Researcher: The target is a bacteriocin immunity protein from Bacilli: MHLSIQNQLTLLHDLLDEQITYKKVSIDEYKQIKKLVQSIITNRDVEGELLNILPEIYYYGIKGENAQSYFAHITENEQKIKRWLRMINQVKLHQSG

The starting design is a 78-residue minibinder: MVEEIIRRLRELIEGSGLSEEQVRRLFRRVDRKIQIDGVSPGDEEFLENFVESWAEEDDVDPDAVRELLRRFLEERYG

The predicted pose of the binder on its target:
Amino acid sequence: MHLSIQNQLTLLHDLLDEQITYKKVSIDEYKQIKKLVQSIITNRDVEGELLNILPEIYYYGIKGENAQSYFAHITENEQKIKRWLRMINQVKLHQSG
Amino acid sequence: MVEEIIRRLRELIEGSGLSEEQVRRLFRRVDRKIQIDGVSPGDEEFLENFVESWAEEDDVDPDAVRELLRRFLEERYG
Repeated sequence: MHLSIQNQLTLLHDLLDEQITYKKVSIDEYKQIKKLVQSIITNRDVEGELLNILPEIYYYGIKGENAQSYFAHITENEQKIKRWLRMINQVKLHQSG
Repeated sequence: MVEEIIRRLRELIEGSGLSEEQVRRLFRRVDRKIQIDGVSPGDEEFLENFVESWAEEDDVDPDAVRELLRRFLEERYG
């Protein structure tokens, strides 16, 4: 994956935001979340606060792939997802500012 | 990029039978397949399977989905 960190964060944000907005997801989208997290974690421009939440998001993707109900998985994690979205947005704004 | 392409294609979207929200979801999902999963925008077999699956999932005309995707890919990757 040869995307900039900003593009990767935008894709990750959109994936998570769509899940809580529409309460829908496919198994491929959980795999995409995992791929994005793995790529972002290895980027040497990633710092502090983002590094703290990325393992949580990765684990969310793993559990999603194995969930019996995607709707339940999304709704049980909705507050965590909202927190992750706020952090991702903060990181994106600081890097543009 | 998706939002800009949606603006350019608004008349086509209005005639398609799909809502703008549906089209945004469609374009974002295929773009993620290309950008994250490495699907080639010229992969006809993948795109046809994608069209059929999407159209069945949302109960929309697959011909409309196919034409919208053709235009999106042309604008985005042509």

Where do they meet?

Modeller: All structures and binding effects here are computed, not measured in a laboratory. The binder lays its second helix across a mostly helical site on the target. Binder Glu21 and Arg25 rest against target Tyr22, and binder Arg28, Arg29, Arg32 and Lys33 face an acidic patch formed by target Glu18, Asp28 and Glu29. Further along, binder Gln35, Ile36 and Asp37 meet a region that includes target Leu3, Leu11, Gln32, Lys35 and Leu36.

Researcher: Taking that design as the incumbent, the best so far, is binding tighter or looser after p.Gln35Leu?

Modeller: Much looser, by prediction. Binder Gln35 lies against target Leu3, so leucine might seem a natural partner, but the variant has no reliable bound arrangement. The polar amide may matter in a way that this contact does not reveal.

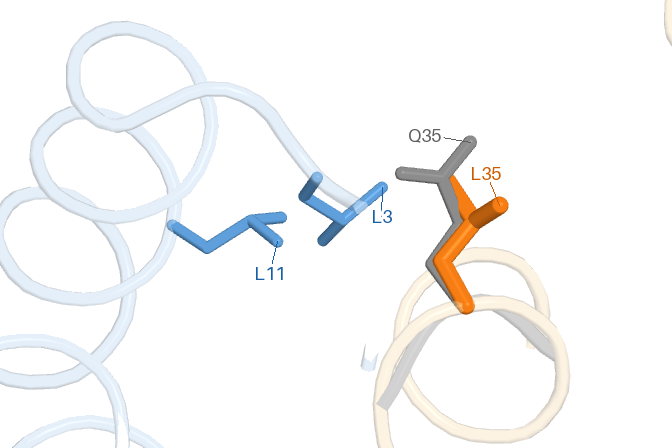
The p.Gln35Leu swap overlaid on the earlier pose near target Leu3 and Leu11, with the old side chain gray, the new one orange and target residues blue. Each close-up shows one of several predicted models, with close polar atoms joined by dashes; the text follows the consensus of the predictions, so the two can differ.

Researcher: Does p.Arg29Phe/p.Gln35Leu gain or lose affinity?

Modeller: It is predicted to lose a great deal. Binder Arg29 forms a salt bridge with target Glu29, which phenylalanine cannot do, and the complex becomes uncertain. Since Leu35 is already damaging alone, this says little about Phe29.

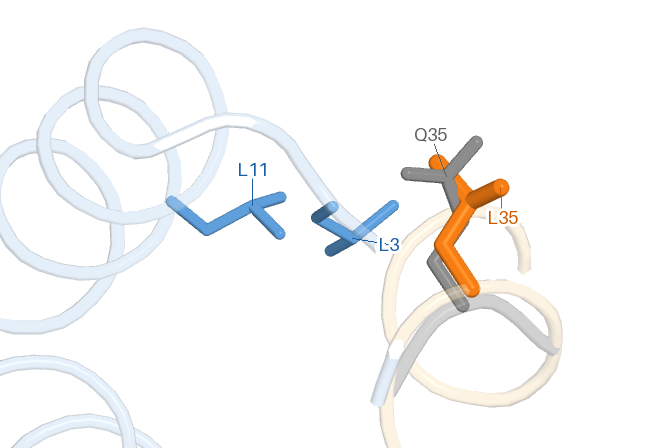
The p.Gln35Leu swap from this variant, overlaid on the earlier pose near target Leu3 and Leu11.

Researcher: Would p.Arg28Thr/p.Asp58Glu compromise the binder's hold?

Modeller: Yes, the modelled hold weakens sharply, with no dependable placement on the target. Threonine lacks the length and charge that let binder Arg28 pair with target Glu18. Binder Asp58, in the third helix, has no steady target contact to lose. I suspect the arginine, though the swaps come together.

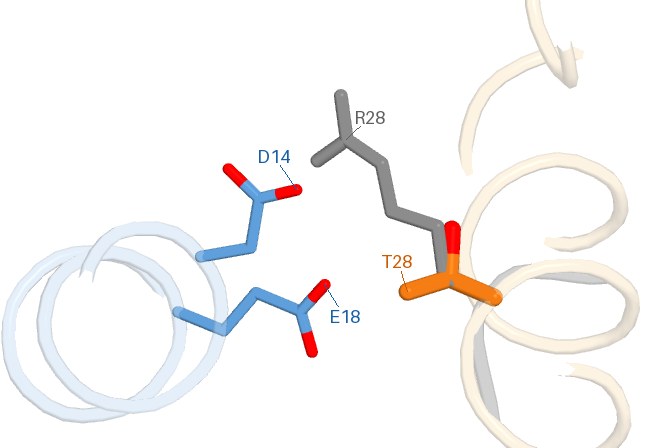
The p.Arg28Thr swap, overlaid on the earlier pose near target Asp14 and Glu18.

Researcher: Is p.Arg32Tyr/p.Asp37Tyr expected to keep, gain or lose binding?

Modeller: It is likely to lose heavily. Binder Arg32 leans on target Leu15 while bridging to Glu18 and Glu29. Binder Asp37 hydrogen-bonds to target Gln32 and pairs with Lys35. The tyrosines erase both complementary charges, which could explain why no convincing complex emerges.

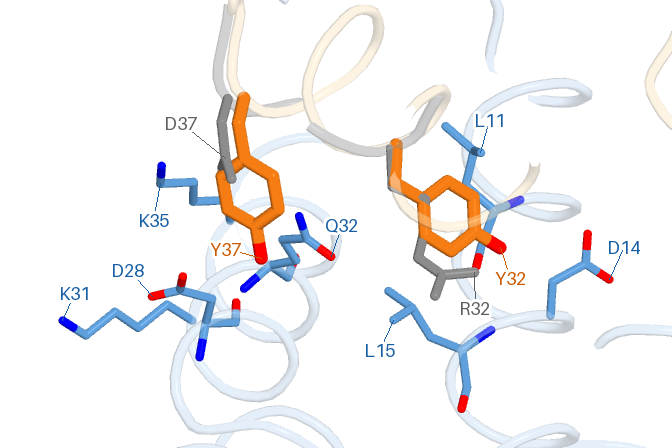
The p.Arg32Tyr/p.Asp37Tyr swaps, overlaid on the earlier pose near target Leu11, Asp14, Leu15, Asp28, Lys31, Gln32 and Lys35.

Researcher: Is p.Lys33Tyr/p.Asp58Glu favourable or unfavourable?

Modeller: Favourable in the prediction, so this becomes the incumbent and both swaps carry forward. Binder Lys33 forms a salt bridge with target Asp28, whereas Tyr33 both hydrogen-bonds to that residue and packs against it. Binder Glu58, one methylene longer than aspartate, now reaches target Lys24 for a salt bridge. Either change could help, and I cannot divide the credit.

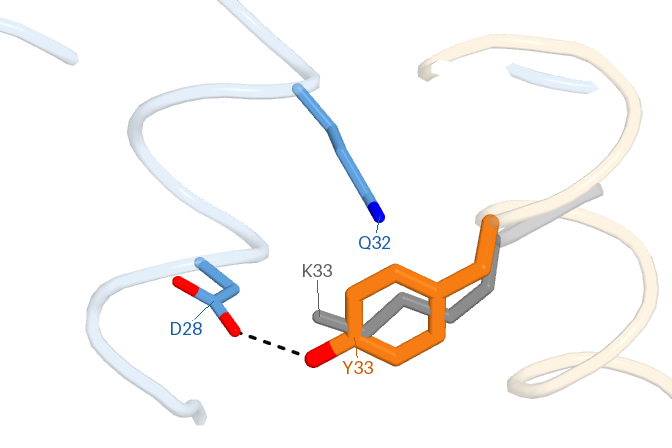
The p.Lys33Tyr swap with target Asp28 and Gln32.

Researcher: From that new incumbent, tighter or looser after p.Arg28Ile/p.Arg32Tyr?

Modeller: Far looser, as modelled, and without a trustworthy pose. Both binder arginines pair with target Glu18, and Arg32 also engages Glu29 and Leu15. Isoleucine and tyrosine offer packing surface, but presumably leave the glutamates short of positive partners.

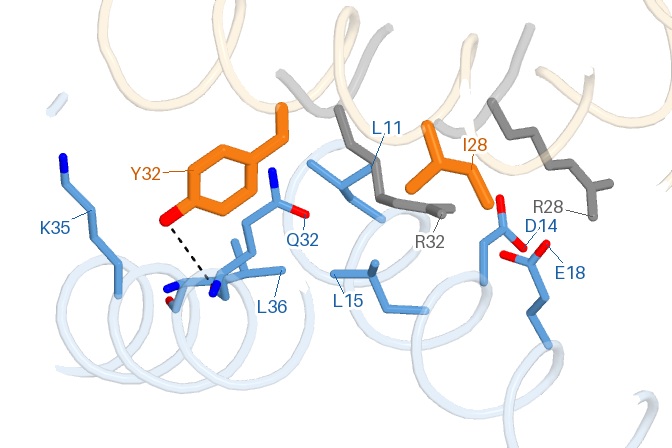
The p.Arg28Ile/p.Arg32Tyr swaps with target Leu11, Asp14, Leu15, Glu18, Gln32, Lys35 and Leu36.

Researcher: Does p.Arg29Tyr gain or lose affinity against the incumbent?

Modeller: Predicted affinity falls steeply, and the binder's position is no longer well defined. This single swap isolates binder Arg29 and its salt bridge to target Glu29. A tyrosine hydroxyl can donate a hydrogen bond to a carboxylate, but here it apparently cannot stand in for a flexible, charged side chain.

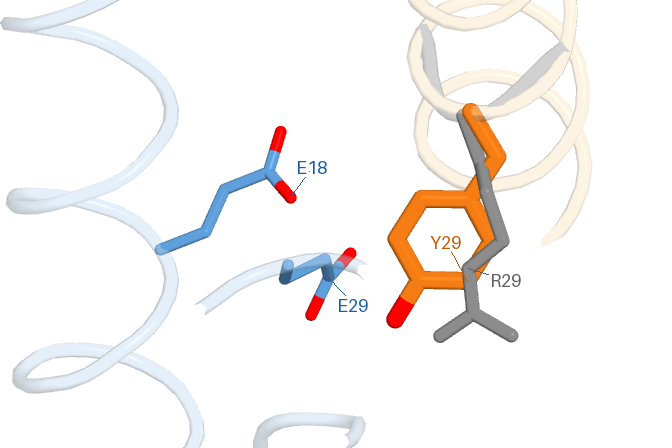
The p.Arg29Tyr swap, overlaid on the earlier pose near target Glu18 and Glu29.

Researcher: Would p.Arg29Leu/p.Arg32His compromise the hold?

Modeller: Yes, severely, the prediction says. These are the two binder arginines that pair with target Glu29. Leucine is nonpolar, and histidine is shorter than arginine and mostly uncharged at neutral pH. Neither is likely to preserve those bridges, and no credible docking remains.

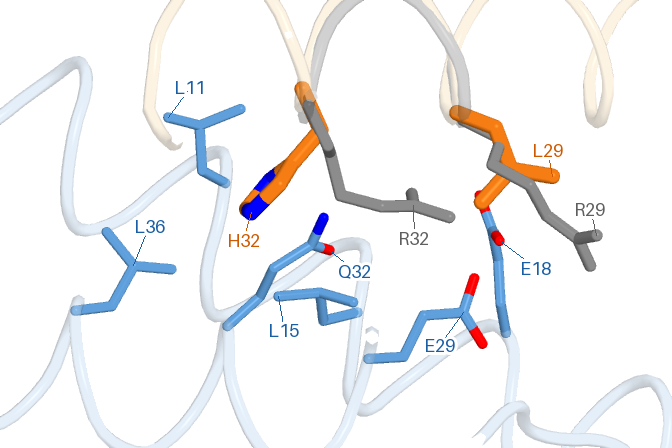
The p.Arg29Leu/p.Arg32His swaps, overlaid on the earlier pose near target Leu11, Leu15, Glu18, Glu29, Gln32 and Leu36.

Researcher: Should p.Asp37Ser/p.Glu58Asn keep, gain or lose binding?

Modeller: A large loss is expected. In the incumbent, binder Asp37 pairs with target Lys35 and binder Glu58 with target Lys24. Both acids become neutral, and the bound arrangement turns uncertain. This variant alone cannot tell us which swap is responsible.

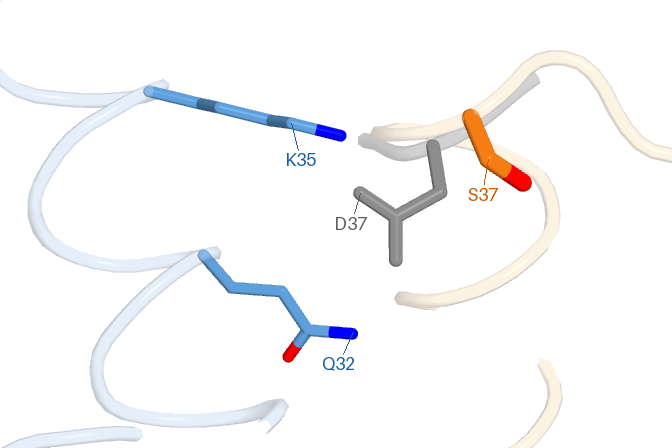
The p.Asp37Ser swap, overlaid on the earlier pose near target Gln32 and Lys35.

Researcher: Is p.Gln35Glu favourable or unfavourable?

Modeller: Strongly unfavourable in the model, which cannot place the variant reliably. In this incumbent, binder Gln35 hydrogen-bonds to target Asn7. Glutamate keeps the shape but adds a charge and cannot donate a hydrogen bond. Together with the leucine result, that suggests a preference for a neutral, polar side chain.

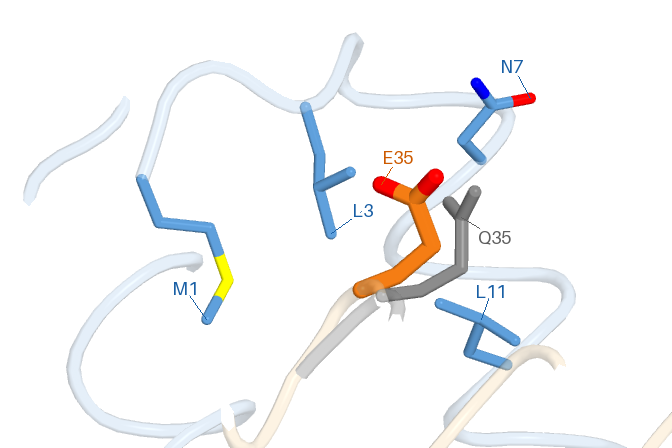
The p.Gln35Glu swap with target Met1, Leu3, Asn7 and Leu11.

Researcher: Tighter or looser after p.Arg32Gln/p.Glu58Asp?

Modeller: The computed binding is much looser, with no settled pose. Glutamine at binder position 32 stays polar but cannot form salt bridges with target Glu18 and Glu29. Binder position 58 returns to the shorter aspartate, which may fall short of target Lys24. The starting design docks with Asp58, so the lost arginine is the likelier cause.

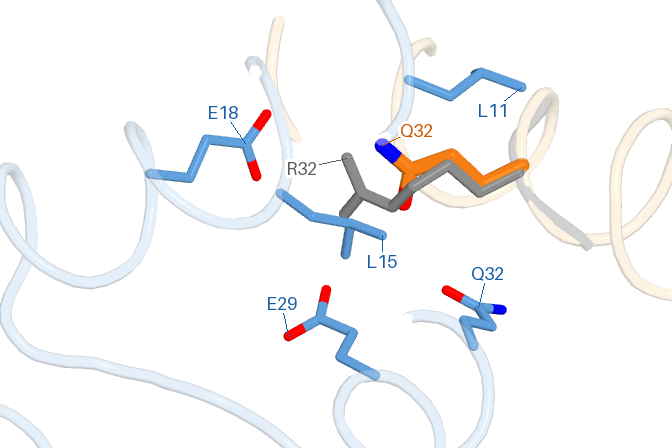
The p.Arg32Gln swap, overlaid on the earlier pose near target Leu11, Leu15, Glu18, Glu29 and Gln32.

Researcher: Does p.Asp37Ser by itself gain or lose affinity?

Modeller: It loses a lot of predicted affinity, and again the docking is unreliable. Serine can hydrogen-bond, but it is shorter than binder Asp37, which reaches target Gln32, and has no charge for target Lys35. This swap could therefore account for the earlier loss without any contribution from Asn58.

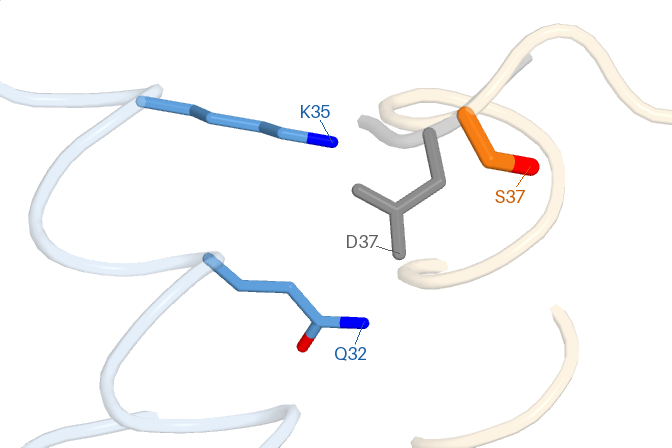
The lone p.Asp37Ser swap, overlaid on the earlier pose near target Gln32 and Lys35.

Researcher: Would p.Tyr33Pro compromise the hold?

Modeller: Yes, the expected hold is far weaker, with no clear binding position. The ring and hydroxyl with which binder Tyr33 engages target Asp28 are gone. Proline also lacks a backbone amide hydrogen and may distort the helix that carries most of the interface, so the loss need not reflect that contact alone.

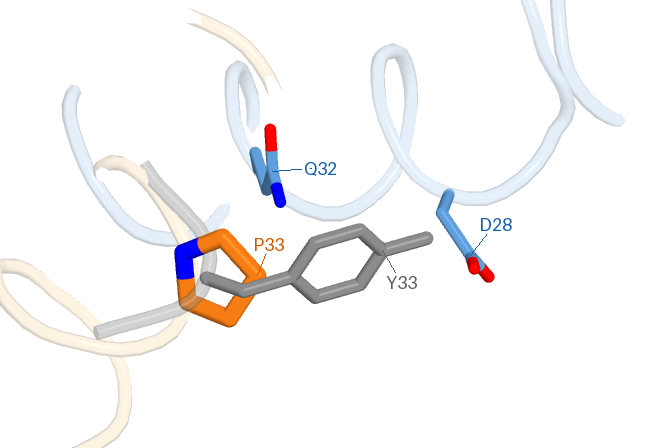
The p.Tyr33Pro swap, overlaid on the earlier pose near target Asp28 and Gln32.

Researcher: Is p.Asp37Tyr alone expected to keep, gain or lose binding?

Modeller: Likely to lose, by a wide margin. A bulky ring replaces the binder carboxylate that engages target Gln32 and Lys35, and no persuasive complex forms. Small serine and large tyrosine both fare badly, which points to the missing charge more than to size.

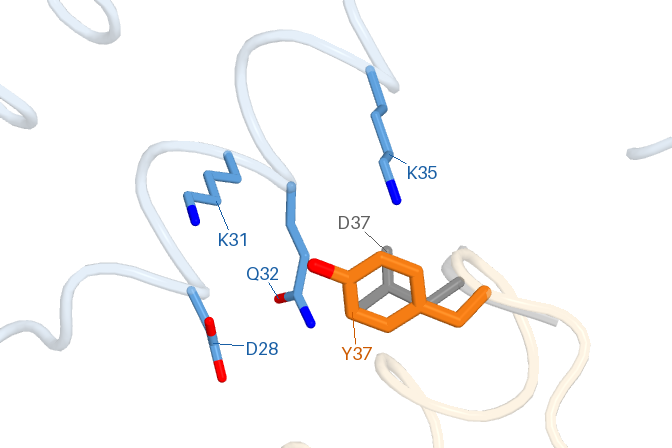
The p.Asp37Tyr swap, overlaid on the earlier pose near target Asp28, Lys31, Gln32 and Lys35.

Researcher: Is p.Arg29Trp favourable or unfavourable?

Modeller: Very unfavourable, by prediction, and the pose is left in doubt. Tryptophan offers a broad surface and a hydrogen-bond donor, but no charge for target Glu29. As with tyrosine, aromatic bulk seems a poor trade for the salt bridge made by binder Arg29.

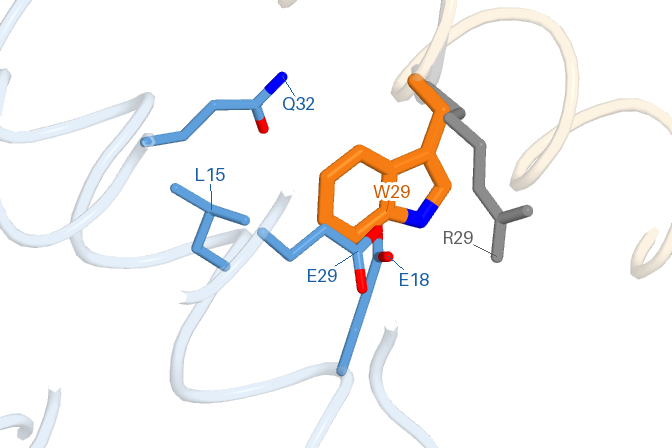
The p.Arg29Trp swap, overlaid on the earlier pose near target Leu15, Glu18, Glu29 and Gln32.

Researcher: Tighter or looser after p.Glu58Phe?

Modeller: Tighter, as predicted, making this the new incumbent. Binder Glu58 gives up its salt bridge to target Lys24, and Phe58 makes no steady target contact in return. The contacts do not explain the gain, although they do suggest that this bridge is dispensable.

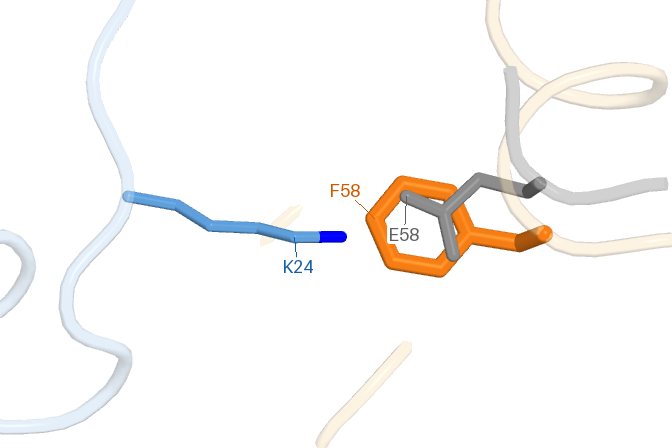
The p.Glu58Phe swap with target Lys24.

Researcher: Which design is best overall?

Modeller: That one, which is p.Lys33Tyr/p.Asp58Phe relative to the start. Its predicted binding is far better than the starting design's, and its interface is modelled with confidence. The sequence is: MVEEIIRRLRELIEGSGLSEEQVRRLFRRVDRYIQIDGVSPGDEEFLENFVESWAEEFDVDPDAVRELLRRFLEERYG

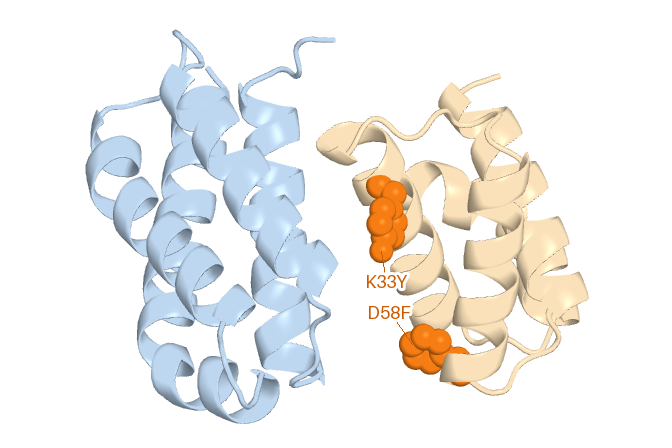
The whole final complex, with the target pale blue, the binder pale orange and the side chains that differ from the start as orange spheres.

Researcher: What does this target want from a binder?

Modeller: The predictions favour an intact helix that presents arginines to the acidic patch and an aspartate to the nearby lysine. The clearest cases are binder Arg29 opposite target Glu29, and binder Asp37 opposite target Gln32 and Lys35, since single swaps at either are very costly. Binder Arg32, spanning target Leu15, Glu18 and Glu29, also looks worth keeping, as does Arg28, which pairs with target Asp14 in the final model. Those two are only ever changed alongside other residues, so that evidence is weaker.

At binder position 33, tyrosine suits target Asp28, though its benefit over lysine is not isolated. Position 35 favours glutamine over leucine or glutamate, despite having no steady contact in the final model. Position 58 favours phenylalanine over glutamate for reasons that remain unclear. Binder Ile36 packs against target Leu11, Gln32 and Lys35, and binder Glu21 and Arg25 against target Tyr22, but no variant tests them.

The predictions argue against proline within the binding helix, and against trading the charges at binder positions 28, 29, 32 and 37 for neutral side chains, whether small, aliphatic or aromatic.